The target is a DUF4242 domain-containing protein from Pseudomonadota, and the sequence used here may be a single domain of it.

Target sequence: MNNYIVTHTFKSKEAKEAFAKAGEGISEEEQIQSMTGENAACQMSWETPGDSLTMFCYWKAKSPDDVNTMLADYNEFFEPHQFELTNEPIKFTA

The site is mostly helical. One part runs from A18 to G37 and includes K21, I26, E29, E30 and Q33, while the other runs from T69 to F77 and includes D73, Y74 and E76. Acidic side chains outnumber basic ones, with hydrophobic patches between them. The binder is an antibody Fv of 222 residues.

Starting design: VH: EVQLVQSGAEVKKPGASVKVSCKASGYTFTNHEMYWVRQAPGQGLEWIGEINPLDGTTNFNEKFKSRATLTVDTSTSTAYLELSSLRSEDTAVYYCARHGILDYWGQGTLVTVSS VL: DIQMTQSPSSLSASVGDRVTITCKASQNISEILAWFQQKPGKAPKGLIRSADLLDSGVPSRFSGSGSGTDFTLTISSLQPEDFATYYCQQNKSKPWTFGQGTKVEIK

In silico complex, binder last:
């Protein structure tokens, strides 16, 4: 398993709004389950406020393709995701 | 791409049981719930129940709870609906569907119950 | 259980017509409503989710509106491929329930 910081870029402000709306029918438990698998698992996610079109996630995954497979339902909202391979994170607080 | 491929049509007598399979591909089987819907000829759609493939937990429409069984085989990425004590009113097309941000549906399985 | 009531149950229309189908929920479902299209012998196909969010690949002539208990599907200019049966579905509360369907036929 590798560590990736993944930048998700919404196609537009309208796509960012549609993404939030699409999640209204999905429980937190269902969303966590859909983002956690043998080949890729989302560890943390940061949404940006306002009109910013970026969203950041920390993934443990075998490859970028494994992350893209898990995110396929969301393809309509995002430009192609950008991956940065990283080392293990350092936590400065608990 | 996500595909759900169901088993073939079945003809049954009243009182028998039927088991419909739904083989999933194109996604990680345990990441999404699977649900089942039926449609009697010329009628609307009726939700039967759901199964979480991760832990096998189920939830049923009360109408079917006593006669329906939902199972999964994660090694083959296949979901099953079994309906027992069949009656002529159970004649319908049975669909599996994967739930998520987008729902994907199987092609349907016609089950005919006649004496 | 939340009952979903569609109207009309059927309608006849010509190519180019504007078609409106309504769906009423017996309880508040917020915006957690989907619209499906079904052609004979085929599985239902998603059109709209969350009341007004168009599914990918669905033509822009389809639109949805509504919140709470009253919802509408509109086809702005009916095309030959749009003659089908349309269903609403709520997935706010289990069991998930569907409207009775609206059959759109050639006049």
């Amino acid at each position: 398993m590798n560590n990736y910081i993944v930048t998700h870029t919404f196609k537009s402000k309208e796509a960012k709004e549609a993404f939030a709306k699409a999640g209204e029918g999905i429980s937190e438990e269902e969303q966590i389950q859909s983002m956690t698998g043998e080949n890729a698992a989302c560890q943390m996610s940061w949404e940006t406020p306002g009109d910013s079109l970026t969203m950041f996630c920390y993934w443990k995954a075998k490859s970028p393709d494994d992350v893209n497979t898990m995110l396929a339902d969301y393809n309509e909202f995002f430009e192609p995701h950008q991956f940065e391979l990283t080392n293990e994170p350092i936590k400065f607080t608990a | 791409e996500v595909q759900l491929v169901q088993s073939g049509a079945e003809v049954k007598k009243p009182g028998a049981s039927v088991k419909v399979s739904c083989k999933a591909s194109g996604y990680t089987f345990t990441n999404h719930e699977m649900y089942w819907v039926r449609q009697a000829p010329g009628q609307g759609l009726e939700w039967i129940g759901e199964i979480n493939p991760l832990d096998g937990t189920t939830n049923f429409n009360e109408k079917f709870k006593s006669r329906a069984t939902l199972t999964v085989d994660t090694s083959t990425s296949t979901a099953y609906l079994e309906l027992s004590s069949l009656r002529s009113e159970d004649t319908a097309v049975y669909y599996c569907a994967r739930h998520g941000i987008l729902d994907y549906w199987g092609q349907g399985t016609l089950v005919t119950v006649s004496s | 259980d939340i009952q979903m009531t569609q109207s009309p149950s059927s309608l006849s229309a010509s190519v180019g017509d504007r078609v409106t189908i309504t769906c009423k929920a017996s309880q508040n479902i917020s915006e957690i409503l989907a619209w499906f299209q079904q052609k004979p012998g085929k599985a239902p196909k998603g059109l709209i989710r969350s009341a007004d969010l168009l599914d990918s690949g669905v033509p822009s002539r389809f639109s949805g509106s509504g919140s709470g208990t009253d919802f509408t599907l509109t086809i702005s200019s009916l095309q030959p491929e749009d003659f089908a049966t349309y269903y609403c579905q709520q997935n706010k509360s289990k069991p998930w329930t569907f409207g009775q369907g609206t059959k759109v036929e050639i006049k």

Numbering is sequential along each chain and follows no antibody scheme. Binder residues carry the prefix VH or VL, and residues without a prefix belong to the target. All structures here, and the binding rankings drawn from them, are computed rather than measured. Each round modifies the current lead and is compared with it.

## Round 1

VH N31R, VH I101T and VH L102N together rank far lower than the starting design. In that design, VH N31 in CDR-H1 hydrogen bonds to the backbone of Q33 and T36 and rests against S34. In CDR-H3, VH I101 lies against A22 and Y74, and VH L102 against D73.

The variant cannot be placed reliably on the target, so its contacts are unknown. Making two hydrophobic CDR-H3 residues polar could weaken their packing, and arginine may be too long for the asparagine's place, but these effects cannot be separated. The starting design remains the current lead.

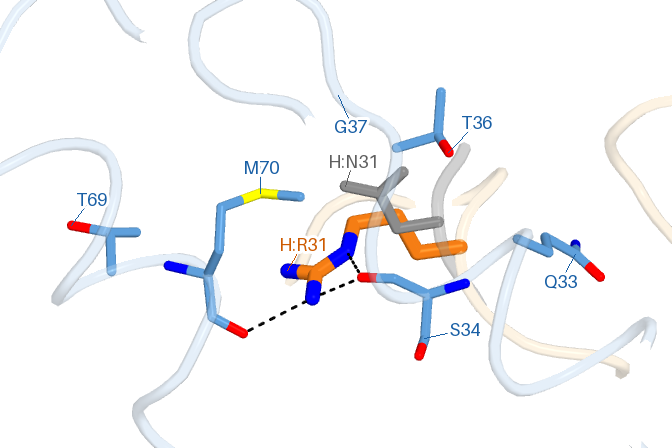
VH N31R near target Q33, S34, T36 and M70, with the old side chain in gray, the new one in orange and target residues in blue. Dashes in these pictures mark polar contacts in a single prediction; some don't hold up in repeat predictions, and the text doesn't count them.

## Round 2

With VH R98H, VH L102R and VL S50D, predicted affinity decreases sharply. The original VH R98 forms a salt bridge with D73, the same aspartate that VH L102 touches. VL S50 in CDR-L2 sits against K21 and hydrogen bonds with it, including through the backbone.

Again the model finds no dependable binding arrangement. Histidine is shorter than arginine and mostly neutral, so it is probably a weak substitute opposite D73. Any attraction between the new VL aspartate and K21 is not enough to rescue the set, which is dropped.

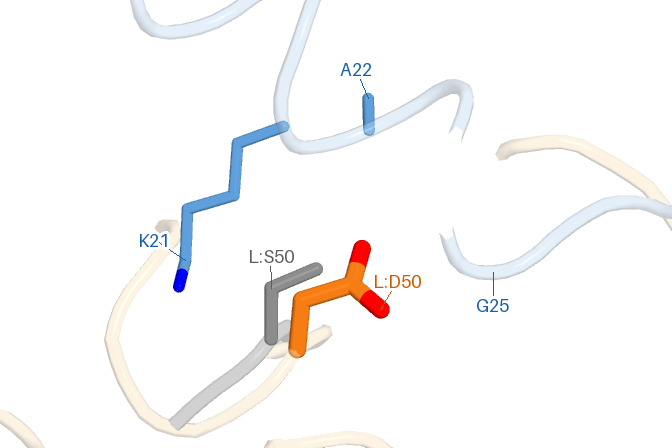
VL S50D beside target K21, A22 and G25.

## Round 3

VH E33F ranks far higher than the current lead. The glutamate in CDR-H1 sits close to target E30, bringing negative charges together. Phenylalanine removes that charge and lays its ring against E30, so the gain probably reflects both relief of repulsion and added packing.

Elsewhere, VH H99 gains a hydrogen bond to the G25 backbone and VL E31 settles against E24, although VH D55 now comes near the like charge of E29. VH E33F is carried forward.

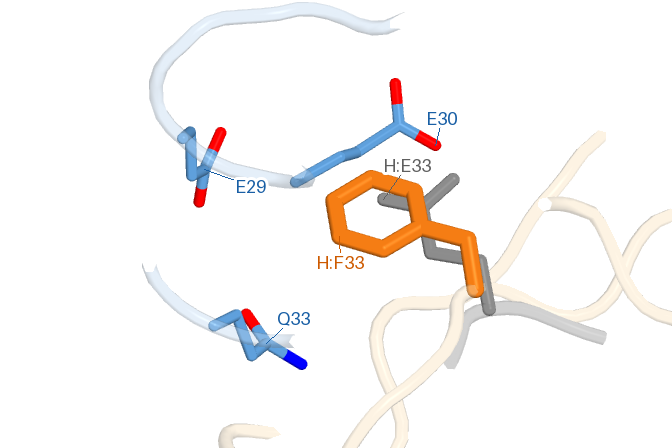
VH E33F with target E29, E30 and Q33.

## Round 4

The combination of VH P53S, VH L54E and VL D52R is a poorer predicted binder. In CDR-H2, VH position 53 only grazes Q33 as either proline or serine. VH L54 rests against Q33, and the glutamate keeps little of that contact while adding negative charge near an acidic helix.

In CDR-L2, VL D52 pairs with K21, whereas the arginine finds no lasting partner. Reversing the charge opposite a lysine is a plausible cost, though the lost packing at Q33 may also count. None of these replacements is kept.

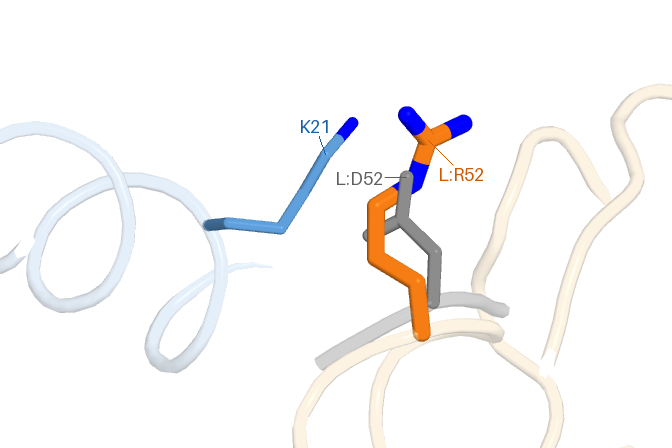
VL D52R and target K21.

## Round 5

Predicted affinity decreases for VH R98K, VL D52Y and VL L54F. Lysine preserves the salt bridge from VH position 98 to D73. The tyrosine gives up the VL D52 bridge to K21 and makes no consistent contact in return. VL L54, which only brushes E76, becomes a phenylalanine that lies against F77.

That aromatic contact does not offset the other changes, which include VH H99 leaving I26 and VL D55 approaching the like charge of E76. The lost K21 bridge is shared with round 4 and may contribute to both declines. The current lead stands.

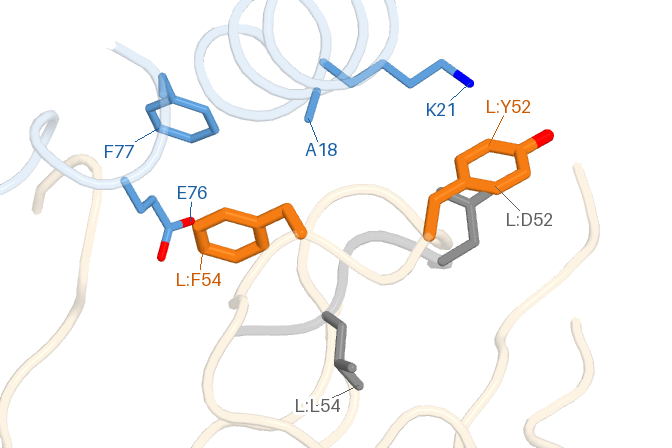
VL D52Y and VL L54F among target A18, K21, E76 and F77.

## Round 6

VH T30H ranks lower. This CDR-H1 position hydrogen bonds to Q33 through its own backbone, and the bond is present with either side chain. The contacts therefore do not explain the decline, and threonine stays.

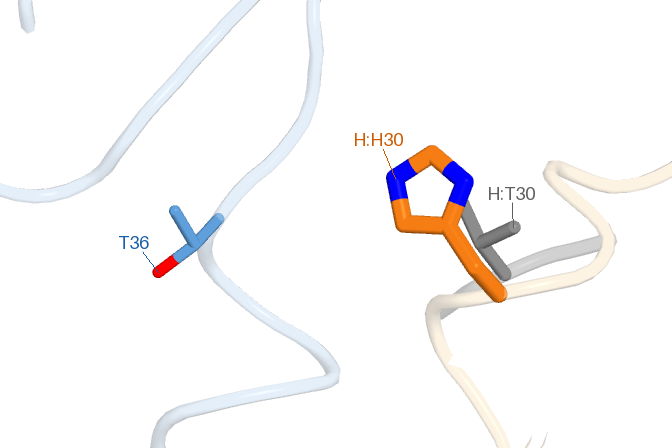
VH T30H near target T36.

## Round 7

On its own, VH R98Y gives a much poorer predicted binder. Arginine's positive charge pairs with D73, while the neutral tyrosine makes no stable contact with the target. The hydrogen bond from VH H99 to the G25 backbone also disappears, as does the salt bridge from the framework residue VL R49 to E76.

Because this is a single replacement, the loss can be assigned to VH position 98. The arginine appears to anchor CDR-H3 and help hold other contacts in place, and it is retained.

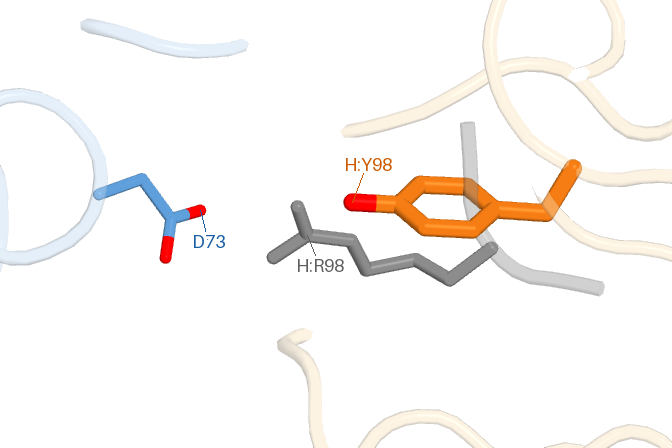
VH R98Y opposite target D73.

## Round 8

Predicted affinity increases with VH T28P. Threonine at this CDR-H1 position has no regular contact with the target, but the proline ring nestles against T69 and M70. VH I101 and VH L102 also gain backbone hydrogen bonds to D73.

Proline offers a compact nonpolar surface and restricts the backbone, and either property could help seat the binder on this helix. The variant becomes the current lead.

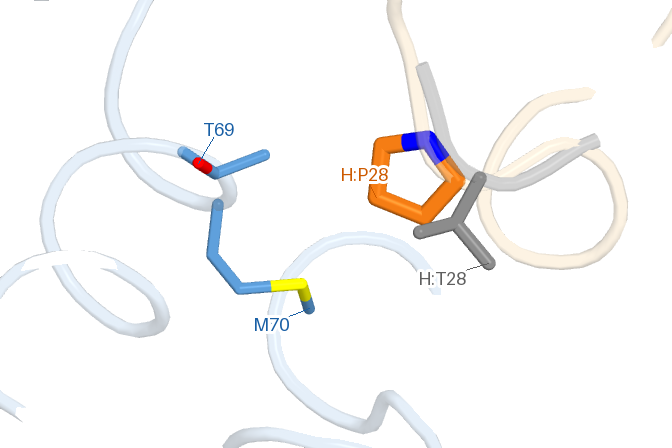
VH T28P alongside target T69 and M70.

## Round 9

VH N31S leaves the ranking essentially unchanged. Asparagine hydrogen bonds to the backbone of Q33 and T36, and the shorter serine loses those bonds. It keeps the main-chain hydrogen bond with S34 and sits snugly against that residue. VH I101 also loses its backbone bond to D73.

The asparagine's side-chain bonds thus seem dispensable, at least when a small polar residue takes its place. With no gain, the current lead keeps VH N31.

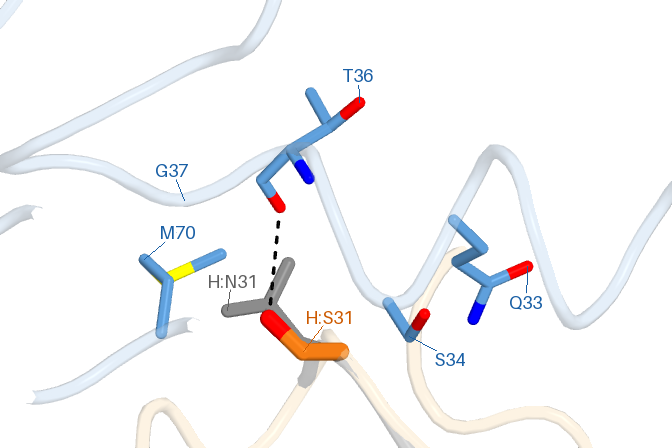
VH N31S with target Q33, S34, T36 and M70.

## Round 10

For VH L54H, predicted affinity is about the same. Leucine lies against Q33, while histidine makes only glancing contact. This suggests that the leucine's packing contributes little, and the replacement is not adopted.

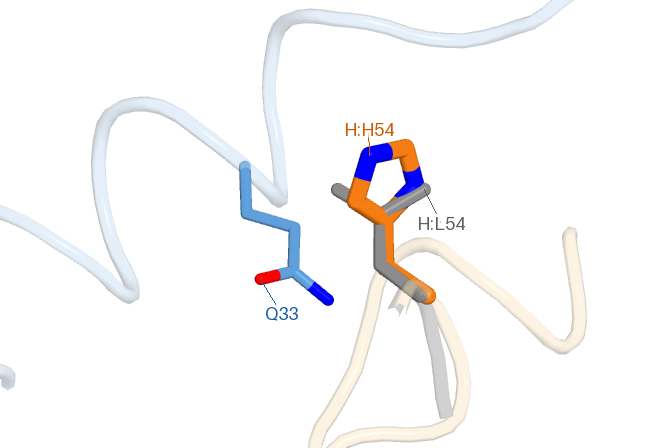
VH L54H next to target Q33.

## Round 11

VH L54R, VH D55K and VH L102I together make a better predicted binder. The arginine keeps leucine's contact with Q33 and adds hydrogen bonds to the backbone of Q33 and T36 and to the T36 side chain. VH D55 has no persistent contact in the current lead, whereas lysine forms a salt bridge with E29. Isoleucine at VH position 102 retains both the packing and the backbone bond to D73.

VH N31 gives up its bonds to Q33 and T36 and now touches M70, which VH P28 leaves, and VH F33 extends its contact to E29. Long, basic side chains in CDR-H2 plausibly suit the carboxylate and backbone carbonyls here, but no replacement can be credited alone. All three are carried forward.

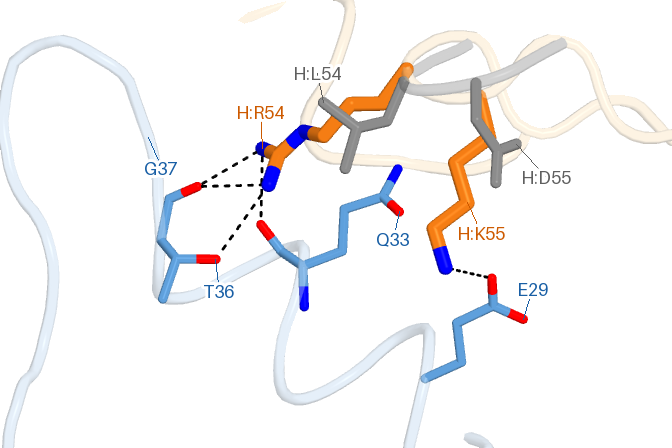
VH L54R and VH D55K facing target E29, Q33 and T36.

## Round 12

A variant with VH R54H, VH Y104F and VL R49N ranks lower. Histidine still lies against Q33 but makes none of the arginine's hydrogen bonds, and VH N31 resumes bonding to the Q33 and T36 backbone. VH Y104 has only a marginal contact with D73, which phenylalanine loses. VL N49 merely skims A22, where the arginine had bridged to E76.

Removing two arginines from an acidic interface is a likely cause, though their shares are unknown. The current lead is unchanged.

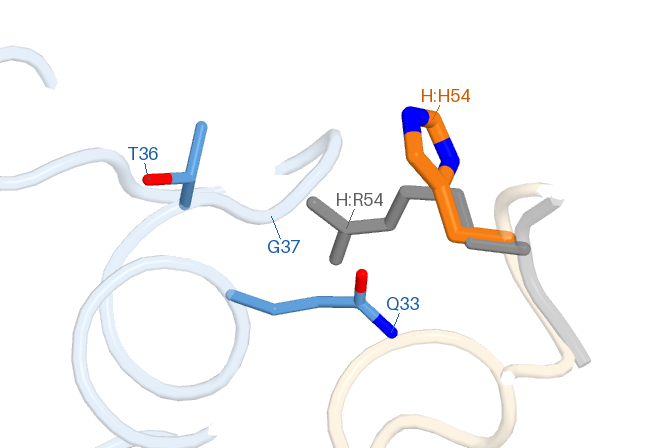
VH R54H with target Q33, T36 and G37.

## Round 13

Predicted affinity decreases steeply with VH P28A, VH I101T and VH Y104P. Alanine loses the proline's contact with T69. VH I101 fits against A22, D73 and Y74 and bonds to D73 through its backbone, but threonine keeps only a faint contact with D73. Proline at VH position 104 does not engage the target and may distort the base of CDR-H3.

The rest of that loop shifts too: VH I102 loses its backbone bond to D73, and VH H99 moves from G25 and I26 to E30. As in round 1, a large drop accompanies VH I101T, which suggests a need for hydrophobic bulk there without proving it. The set is discarded.

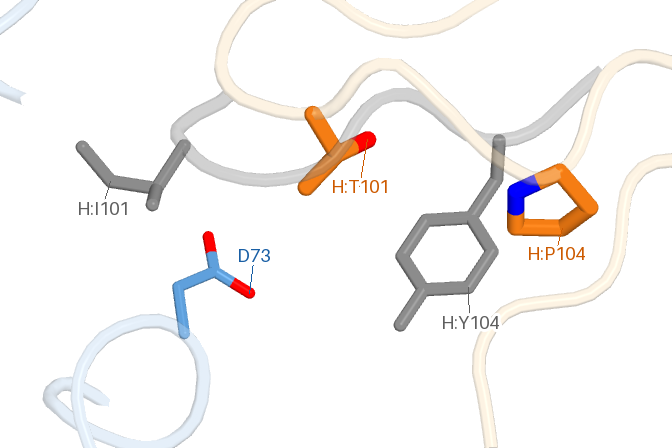
VH I101T and VH Y104P near target D73, with the old binder laid onto the new pose.

## Round 14

VH H99R ranks level with the current lead. Like histidine, the arginine in CDR-H3 hydrogen bonds to the G25 backbone and rests on I26, and it adds a salt bridge with E30. VL I32 also gains contact with G25.

The extra contacts bring no evident benefit, perhaps because desolvating and ordering a flexible charged side chain costs about as much as the bridge returns. Histidine stays.

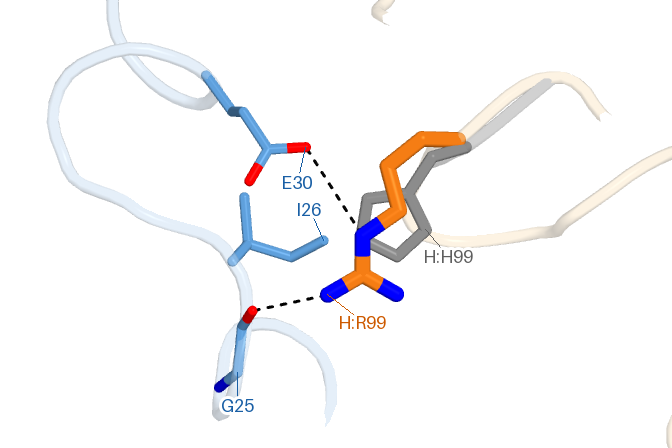
VH H99R among target G25, I26 and E30.

## Round 15

Combining VH P53Q, VH R98Y and VL L54I produces a far poorer predicted binder. VH position 53 remains at the fringe of Q33, and the VL isoleucine loses the leucine's slight contact with E76. This time the tyrosine hydrogen bonds to D73 in place of the arginine's salt bridge.

Even so, VH I101 and VH I102 lose their backbone bonds to D73, and VH H99 leaves I26. Since VH R98Y alone causes a large drop in round 7, it is the likeliest cause here, and a neutral hydrogen bond seems an inadequate substitute for the charge pair. Nothing is carried forward.

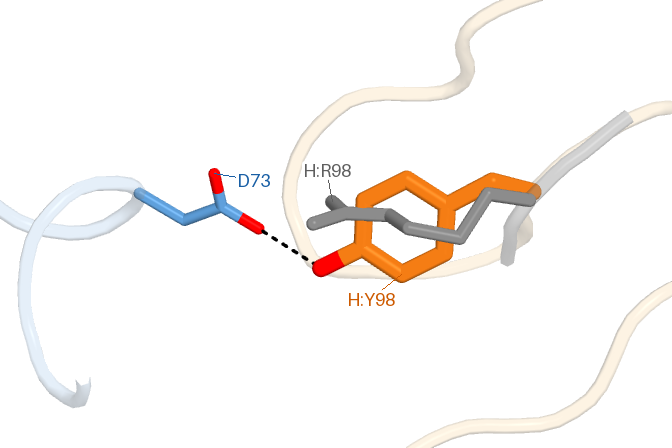
VH R98Y and target D73.

## Round 16

Predicted affinity holds steady with VH H32F. The CDR-H1 histidine lightly touches Q33, S34 and D73, while phenylalanine makes firmer contact with S34. Either ring appears acceptable, and the current lead keeps histidine.

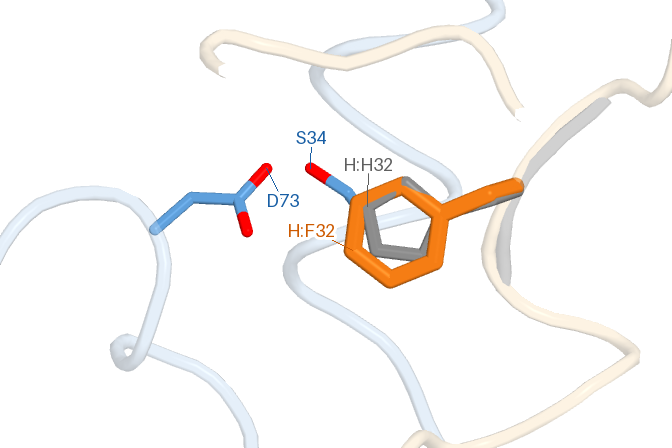
VH H32F with target S34 and D73.

## Round 17

VH P53T, VH D103S and VL D55N rank about the same as the current lead. Threonine, like proline, only brushes Q33, and neither of the other positions holds a contact before or after. VH H99 trades G25 and I26 for a hydrogen bond to E30, and VH I101 loses its backbone bond to D73.

Removing two aspartates that do not engage the target brings no apparent gain, which suggests that the placement of charge matters more than its total. These replacements are not kept.

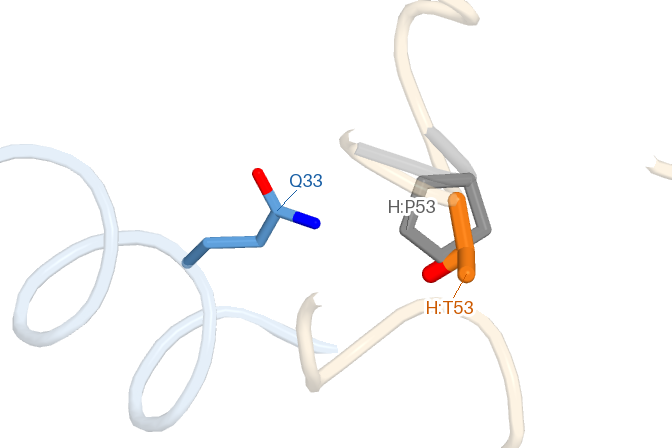
VH P53T beside target Q33.

## Round 18

With VH R98G, VH Y104F and VL I32L, the design ranks far lower. In the current lead, VH R98 bridges to D73, VH Y104 grazes the same residue, and VL I32 in CDR-L1 lies against E24. The variant has no trustworthy modelled pose, so its contacts cannot be compared.

Glycine removes the charged side chain entirely and may loosen CDR-H3. Given round 7, it is a more probable cause than the two conservative replacements, and the set is dropped.

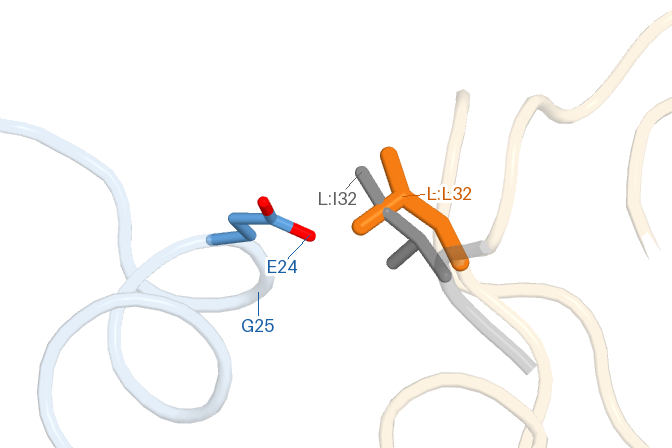
VL I32L near target E24 and G25, with the variant laid onto the earlier design's pose.

## The resulting design

The best design overall comes from round 11. It carries VH T28P, VH E33F, VH L54R, VH D55K and VH L102I, with VL unchanged. It ranks far higher than the starting design, and its interface is modelled with confidence.

Final design: VH: EVQLVQSGAEVKKPGASVKVSCKASGYPFTNHFMYWVRQAPGQGLEWIGEINPRKGTTNFNEKFKSRATLTVDTSTSTAYLELSSLRSEDTAVYYCARHGIIDYWGQGTLVTVSS VL: DIQMTQSPSSLSASVGDRVTITCKASQNISEILAWFQQKPGKAPKGLIRSADLLDSGVPSRFSGSGSGTDFTLTISSLQPEDFATYYCQQNKSKPWTFGQGTKVEIK

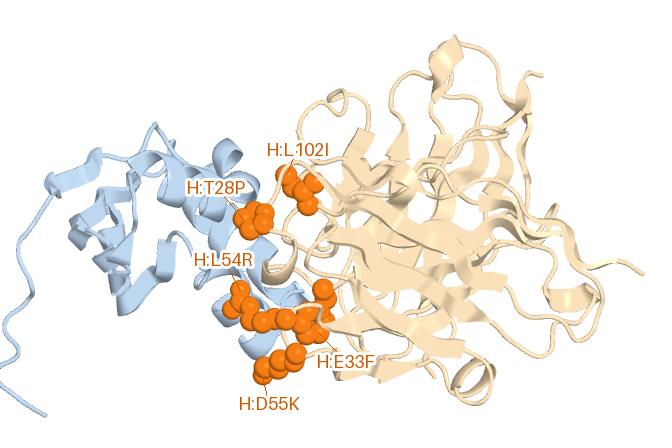
The whole final complex, with the target in pale blue, the binder in pale orange and the side chains that differ from the start as orange spheres.

## What the target wants from a binder

The predictions favor a CDR-H3 anchored on D73, with arginine at VH position 98. Every variant that replaces it ranks lower, although only tyrosine is tested alone, and lysine does preserve the bridge. Beside it, the favored design has hydrophobic residues at VH positions 101 and 102, covering A22, D73 and Y74.

In CDR-H1, the predictions favor phenylalanine over glutamate at VH position 33, facing E29 and E30, and proline at VH position 28, against T69. In CDR-H2, arginine at VH position 54 and lysine at VH position 55 reach Q33, T36 and E29, with support that comes from a combined change. VL D52 opposite K21 and VL R49 opposite E76 also seem worth keeping, though neither is tested in isolation.

Serine at VH position 31, phenylalanine at VH position 32 and arginine at VH position 99 are tolerated without predicted gain. The rankings argue against an acidic side chain facing E30, histidine at VH position 30, removing the charged partners of D73, K21 or E76, and probably a small polar residue at VH position 101.